The target is a transcriptional regulator from Carnobacterium maltaromaticum.

Target sequence: MYLFDIKEYEMPTYDKVEWAKTKHQVGIFLSAYKISRERNGFSSLPKLTAEYTLMTIEANEIQSSQKIAYQDFYKKEYVHLHRLFVLGYSSIVHPYRPEVTERRRKVFMLRYLYGLNVSTISERIHYQKNIVVDDSKKTMLQFSRSLNLLELKK

Starting binder: GKDEEKLENVLENVVYHSKILVAKNGKGAKKIRKLLKKIRKAAYEGDFENMIKEVEKLIQLLETAYGSDNKEVKKFVKDLKKLIKVAKKILQ

Folding the sequences together gives this model.
Amino acid sequence: MYLFDIKEYEMPTYDKVEWAKTKHQVGIFLSAYKISRERNGFSSLPKLTAEYTLMTIEANEIQSSQKIAYQDFYKKEYVHLHRLFVLGYSSIVHPYRPEVTERRRKVFMLRYLYGLNVSTISERIHYQKNIVVDDSKKTMLQFSRSLNLLELKK
Amino acid sequence: GKDEEKLENVLENVVYHSKILVAKNGKGAKKIRKLLKKIRKAAYEGDFENMIKEVEKLIQLLETAYGSDNKEVKKFVKDLKKLIKVAKKILQ
């Protein structure tokens, strides 16, 4: 694929997306991220609500690195994967309605991190199933495109 | 409805194209971002008359800053005109 064309930056229609392949790629990434969190003493599941910012590992933790080099590797891995997760999460935006951004980010987390089905999510957040389904597709598209994990039909 | 969904999709593409243009060429980046903030605020408030005015200002800025013959600007302006068209349909 060549670098890009203005058309290639437009959000593809749902029918042009290889959904199974795209979800698989995102699933691999999210699994690696969950594992990196556990290896660094965090819960495998990040918080549901958006306090996601780029975090700097504390300088005193780095200064103690003379003890264990492999712990520095796991910290570096987590920092890298966390930055990518924040990038993908931050790309889930409605262009002018912040309340829809918040709702869609919540649907993304419940669906793809917490593994809840559409019916459970619909009941929990008090939105109709068709809204949850569309949010799930829209957020997967936005998240995957930002991380270059989006697969398109040939 | 359908008009609101189309507005969302077109505006999303407009914001995306603006980021690409600014990244490739820094001319008027601050002014472009400021006008886009106004466009997005107007869309949020349902003030589609003002949204159209701000979109027209952005078209003028792009053609002045880059020239009307610039290939990337032509494609971006096409999407901005599409945004005006959707806004006018909503106002009907």
């Amino acid at each position: 694929m060549y670098l890009f064309d203005i058309k290639e930056y437009e959000m593809p229609t749902y029918d042009k997306v290889e959904w199974a392949k795209t979800k698989h790629q995102v699933g691999i990434f999210l699994s690696a991220y969950k594992i990196s969190r556990e290896r660094n003493g965090f819960s495998s599941l990040p918080k549901l609500t958006a306090e996601y910012t780029l975090m700097t590992i504390e300088a005193n933790e780095i200064q103690s690195s003379q003890k264990i080099a492999y712990q520095d590797f796991y910290k570096k891995e987590y920092v890298h994967l966390h930055r990518l997760f924040v990038l993908g999460y931050s790309s889930i935006v409605h262009p002018y309605r912040p309340e829809v951004t918040e709702r869609r980010r919540k649907v993304f987390m419940l669906r793809y991190l917490y593994g809840l089905n559409v019916s459970t999510i619909s009941e929990r957040i008090h939105y109709q199933k068709n809204i949850v389904v569309d949010d799930s597709k829209k957020t997967m598209l936005q998240f995957s495109r930002s991380l270059n994990l989006l697969e398109l039909k040939k | 409805g359908k008009d609101e969904e189309k507005l969302e999709n077109v505006l999303e593409n407009v914001v995306y194209h603006s980021k690409i243009l600014v990244a490739k060429n820094g001319k008027g980046a601050k002014k472009i971002r400021k006008l886009l903030k106004k466009i997005r605020k107007a869309a949020y408030e349902g003030d589609f008359e003002n949204m159209i005015k701000e979109v027209e200002k952005l078209i003028q800025l792009l053609e002045t800053a880059y020239g009307s013959d610039n290939k990337e600007v032509k494609k971006f302006v096409k999407d901005l005109k599409k945004l005006i068209k959707v806004a006018k349909k909503i106002l009907q």

All the structures and binding outcomes we discuss are computed predictions, not laboratory measurements.

## Step 1: Position 74

We begin with K74->Q in the binder's fourth helix, and the variant shows no gain and no loss in predicted binding. Neither side chain keeps in touch with the target. Elsewhere, binder H17 gains a hydrogen bond to the backbone of target Y9 and binder K82 a salt bridge to target E10, while binder Y16 slips off Y9. The starting design remains our baseline, the best design so far.

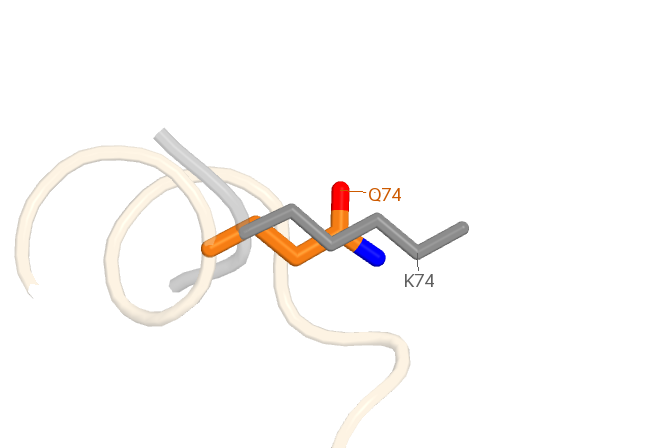
Here is K74->Q, with the old side chain gray and the new one orange; target residues, otherwise blue, are too distant to appear. Here and below, any dashes link polar atoms that lie close in one sampled model; a bond that most other predictions lack is treated as absent in the text.

## Step 2: Positions 7 and 40

Applied together, L7->M in helix 1 and R40->M in helix 2 are predicted to harm binding, so we discard them. Methionine at 7 rests on target Y96, as leucine does. Methionine at 40 lies against target P95 and Y96, but cannot donate arginine's hydrogen bond to the P95 backbone. That bond is a plausible cause, though we cannot separate the edits.

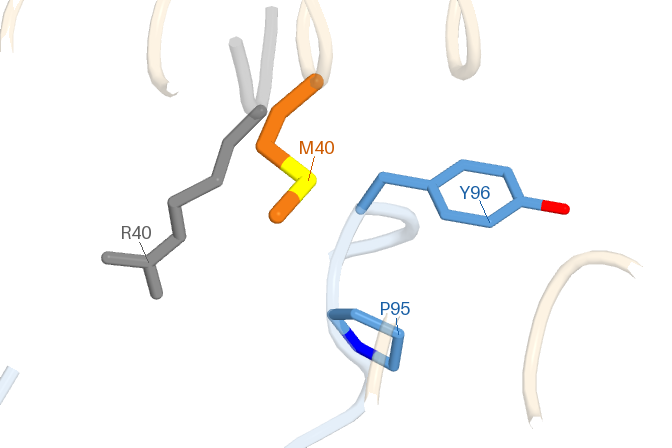
We see R40->M beside target P95 and Y96.

## Step 3: Positions 4 and 13

For E4->Q with N13->S, both in helix 1, predicted affinity stays about level with the baseline. Glutamine turns a glancing contact with target Y96 into a hydrogen bond, while serine gives up asparagine's faint touch on target E10 and M11. The effects may be small, or they may cancel. We keep neither edit.

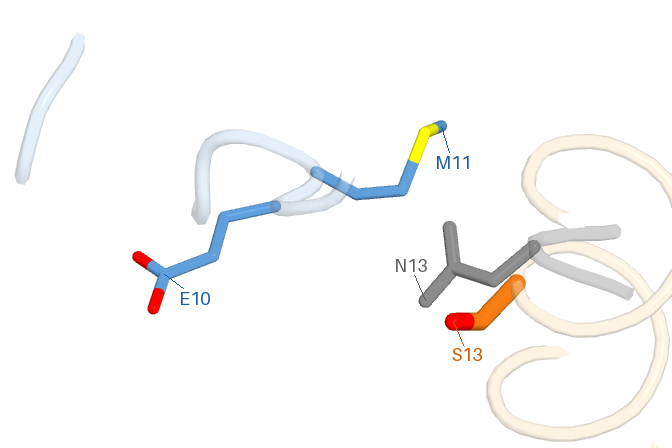
This is N13->S near target E10 and M11.

## Step 4: Position 44

Owing to Y44->V in helix 2, the modelled complex weakens sharply, and the baseline stands. The binder's tyrosine spreads across target Y96, R97 and P98, whereas valine reaches only Y96. A broad ring offers a flat face to aromatic and proline neighbours, and a short, branched side chain apparently cannot cover the same patch.

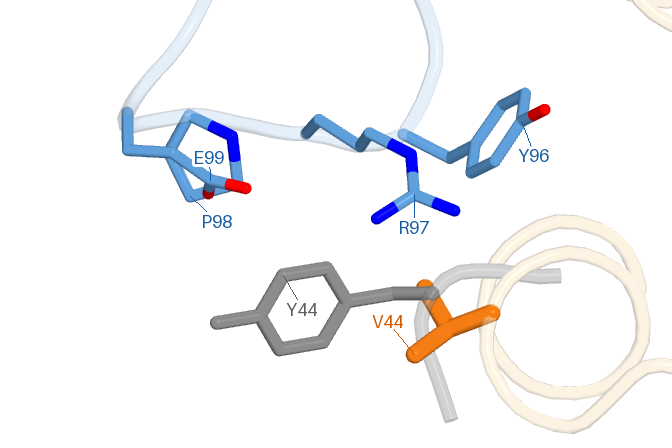
Y44->V appears with target Y96, R97, P98 and E99.

## Step 5: Positions 34 and 75

The variant with K34->R and K75->V is predicted to bind about as well as the baseline, and we leave it behind. Position 34, in helix 2, has no lasting target contact with either side chain. In helix 4, valine loses the lysine's packing against target I6, which suggests that this contact contributes little here.

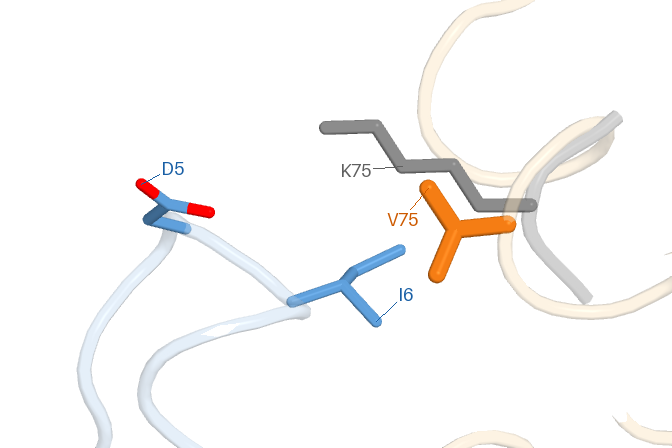
Here is K75->V near target D5 and I6.

## Step 6: Position 16

In this binder, Y16->P is predicted to be detrimental, so tyrosine stays. Proline still meets target Y9, but binder R40 loses its hydrogen bond to the backbone of target P95. Proline lacks the backbone hydrogen that a helix relies on, so it may distort helix 1 and disturb contacts some distance away.

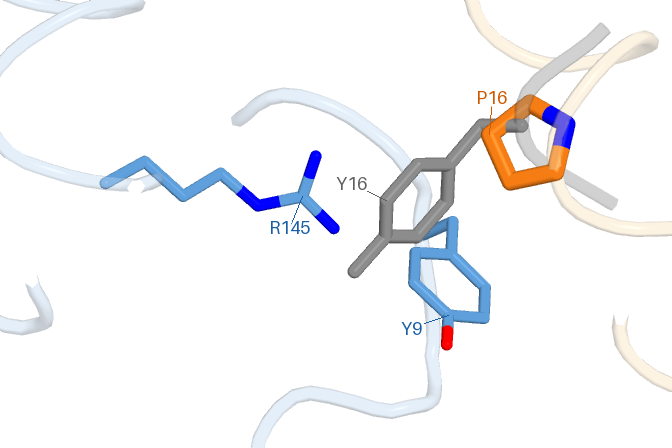
We see Y16->P with target Y9 and R145.

## Step 7: Positions 44 and 75

With Y44->K and K75->A, computed affinity declines from the baseline, and we drop the pair. Lysine at 44 holds on to target Y96 but lets go of R97 and P98, while alanine at 75 only grazes target I6. The resemblance to valine at 44 points toward the missing ring, although this step does not isolate it.

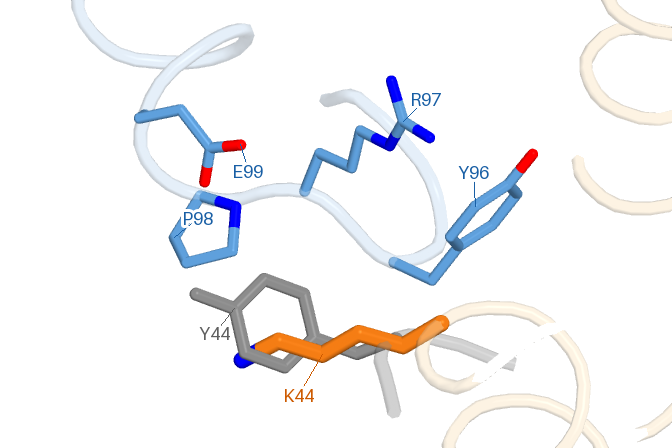
This is Y44->K beside target Y96, R97, P98 and E99.

## Step 8: Positions 16 and 26

After Y16->W and G26->P, the complex is expected to hold about as before. Tryptophan lies against target R145 instead of Y9, perhaps exchanging one contact for another of similar worth. Binder position 26 sits in a loop and makes no regular target contact either way. The baseline is unchanged.

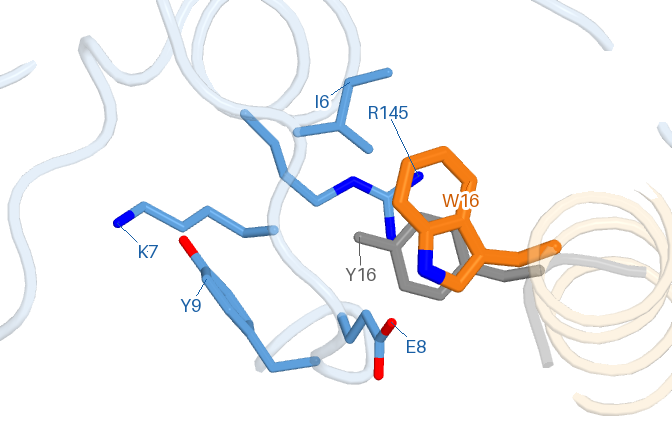
Y16->W appears among target I6, K7, E8, Y9 and R145.

## Step 9: Position 8

The E8->N variant is one to drop, with far worse predicted binding. From helix 1, the glutamate nestles against target H94 and P95 and forms a salt bridge with target R104. Asparagine is shorter and uncharged, so losing that bridge is a likely explanation. The variant cannot be placed reliably on the target, however, which leaves no new contacts to inspect.

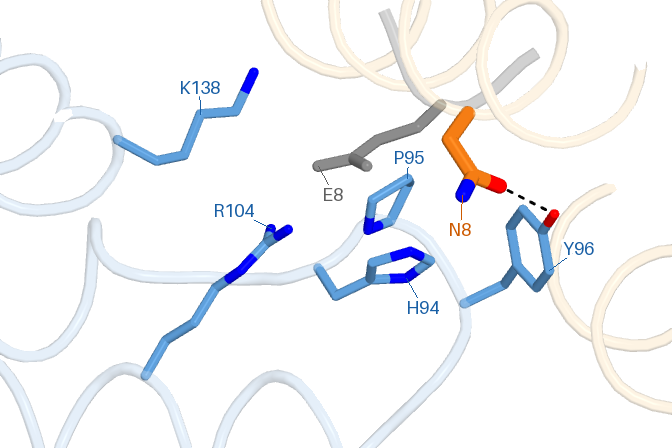
Here is E8->N with target H94, P95, Y96, R104 and K138.

## Step 10: Position 75

Applied alone, K75->A is predicted to be neutral for binding, and we retain the baseline. Alanine gives up steady contact with target I6 at no evident cost. This strengthens our inference that Y44->K accounts for the decline in step 7.

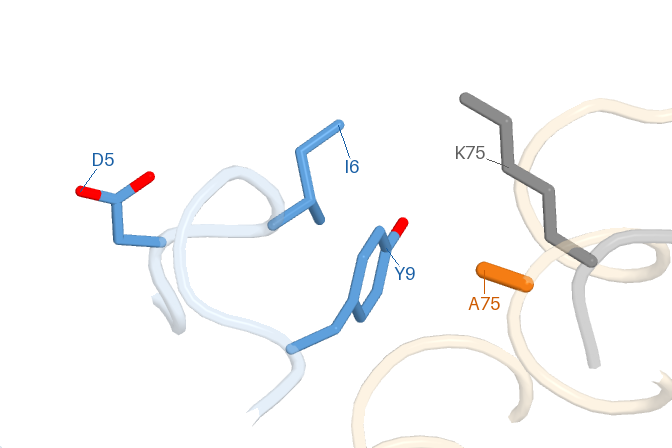
We see K75->A near target D5, I6 and Y9.

## Step 11: Positions 16 and 17

For Y16->N with H17->I, predicted affinity improves greatly, and this becomes our new baseline. Asparagine stays against target Y9 and adds a hydrogen bond to its backbone. Where histidine meets only target I6, isoleucine meets F4, I6 and Y9, and binder E72 also settles against F4. A nonpolar side chain on helix 1 plausibly suits this greasy, aromatic patch, but the edits arrive together and we cannot divide the credit.

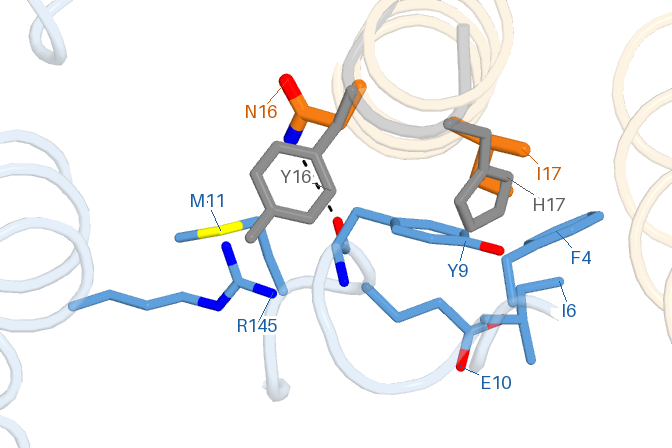
Y16->N and H17->I appear with target F4, I6, Y9, E10, M11 and R145.

## Step 12: Positions 7 and 44

Owing to L7->E and Y44->I, the modelled complex weakens severely, and we reject both. No trustworthy bound arrangement emerges. In the baseline, binder L7 and Y44 both press on target Y96, with Y44 extending to R97 and P98. Putting a charge into that packing and removing the ring could each do damage.

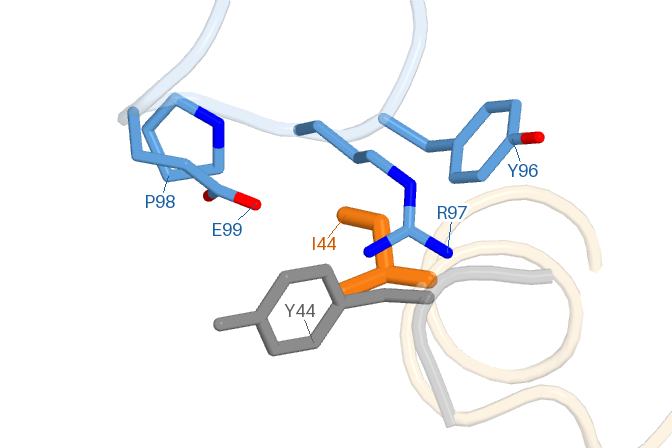
Y44->I is laid onto the earlier design's pose, beside target Y96, R97, P98 and E99.

## Step 13: Position 16

The N16->W variant is predicted to bind far worse, so asparagine stays. Tryptophan preserves both the packing and the backbone hydrogen bond with target Y9, and even adds contact with target R145. The contacts do not explain this result. We learn only that, beside binder I17, the small polar residue is strongly favored over the bulky one.

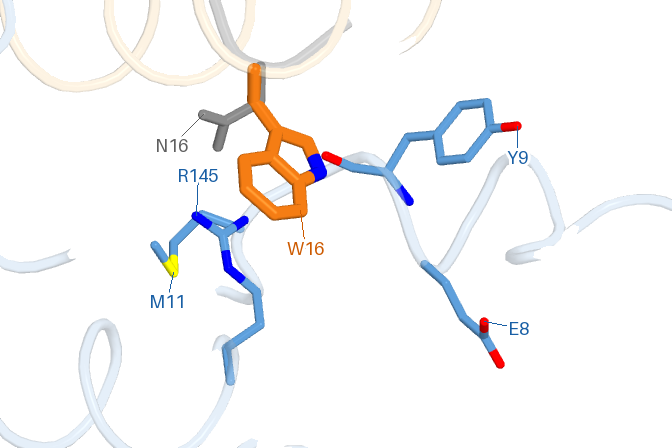
This is N16->W with target E8, Y9, M11 and R145.

## Step 14: Position 75

Applied to the present baseline, K75->A is predicted to benefit binding, and we carry it forward. This time alanine keeps the contact with target I6, and binder F76 joins it there. Binder N70 gains a hydrogen bond to the backbone of target M1, while binder E72 leaves target F4.

Remember that the same edit is neutral in step 10. With N16 and I17 in the binder, a smaller side chain may let helix 4 settle closer to the target's N-terminal stretch.

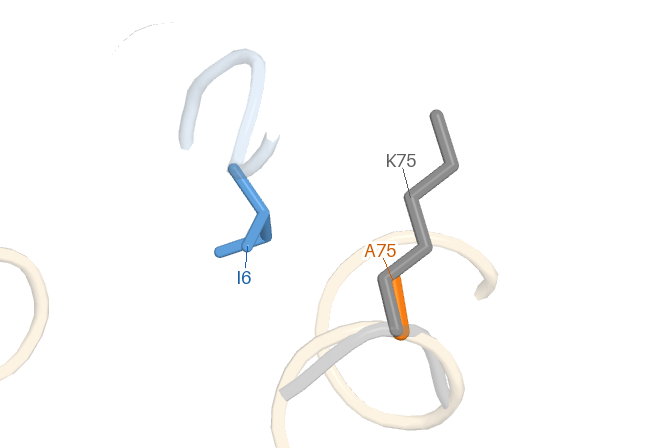
Here is K75->A next to target I6.

## Step 15: Position 15

With V15->I in helix 1, computed affinity shows no real departure from the baseline, so we keep valine. The larger side chain turns a light touch on target P95 into proper packing, but binder E12 loses its own contact with that proline. One contact seems simply to replace the other.

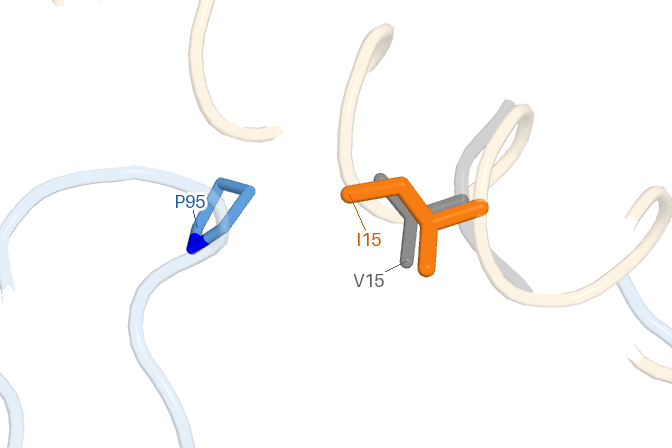
We see V15->I beside target P95.

## Step 16: Position 13

Because of N13->R, the predicted complex becomes much weaker, and we discard the edit. Arginine still lies against target E10, but asparagine's hydrogen bond to the backbone of target M11 is gone. Binder N9 also loses its hydrogen bond to target K138, and binder E12 comes off M11. Binder K24 trades packing on target F4 for a hydrogen bond to the backbone of target L3. A short, well-placed amide appears more valuable here than a positive charge beside a glutamate.

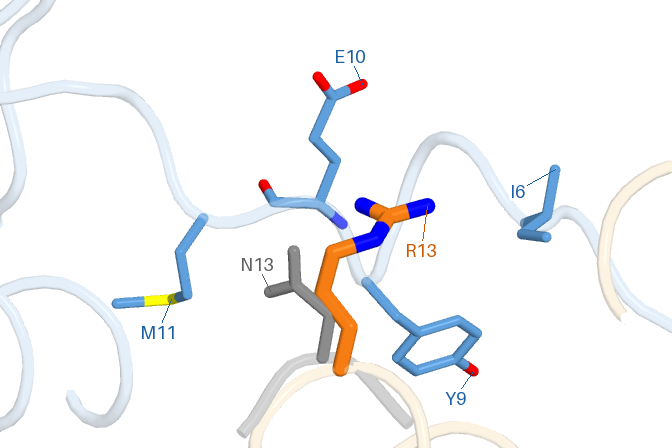
N13->R appears with target I6, Y9, E10 and M11.

## Step 17: Positions 13 and 70

The variant with N13->I and N70->L binds worse in the prediction, and the baseline stands. Isoleucine loses asparagine's hold on target E10 and M11. In the binder loop, leucine exchanges a hydrogen bond to the backbone of target M1 for packing against target L3. Binder E72 regains target F4, but binder N9 parts from target K138, and binder E12 from target M11 and P95. Neither new side chain can form hydrogen bonds, so either edit could contribute.

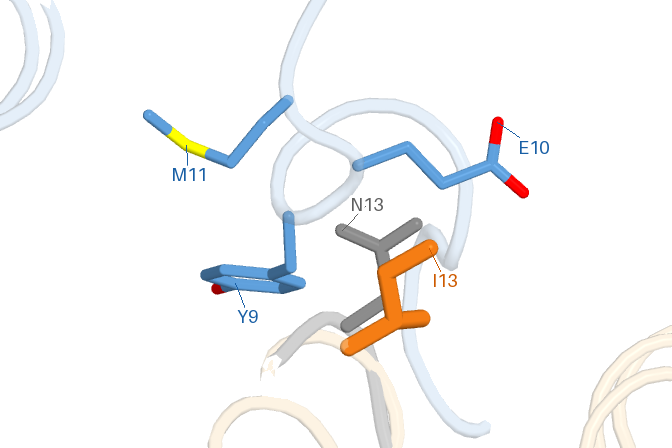
This is N13->I near target Y9, E10 and M11.

## What this target wants

Our best design comes from step 14. It carries Y16->N, H17->I and K75->A, and is predicted to bind far better than the start, with a confidently modelled interface.

Final binder: GKDEEKLENVLENVVNISKILVAKNGKGAKKIRKLLKKIRKAAYEGDFENMIKEVEKLIQLLETAYGSDNKEVKAFVKDLKKLIKVAKKILQ

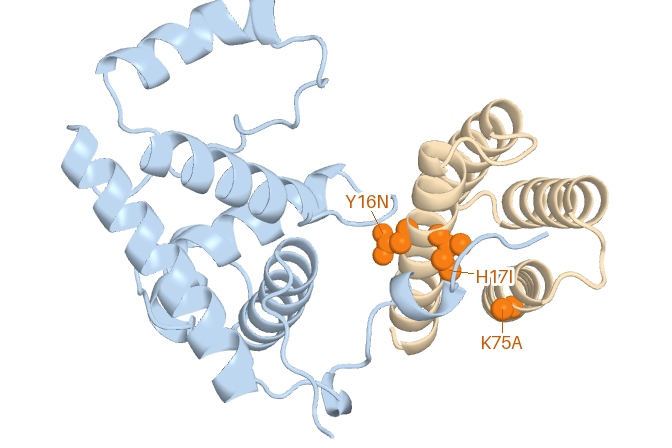
The whole final complex shows the target in pale blue and the binder in pale orange, with side chains changed from the start as orange spheres.

The predictions favor a binder that holds two regions. Around the target's H94 to P98 stretch, they favor nonpolar binder residues L7, L11 and A43 against Y96, and a broad ring at binder position 44. Charged side chains complete this site: binder E8 pairs with target R104, binder E12 engages target K138 and Q142, and binder R40 bonds to the backbone of target P95.

Along the target's N-terminal stretch, they favor hydrophobic cover from binder I17, I20, L21, Y66 and F76, with a small alanine at 75 once N16 and I17 are present. Asparagines at binder positions 13 and 70 hydrogen-bond to the target's backbone. Asparagine also belongs to the favored combination at 16, although it is not among the final design's steady contacts.

The predictions argue against replacing the binder's ring at 44, removing the charge at 8, or putting arginine at 13. They also disfavor proline at 16, and tryptophan there alongside I17. Paired edits suggest, less firmly, that we should avoid a charge at 7 and keep the hydrogen bonds to the target's backbone rather than trade them for nonpolar packing.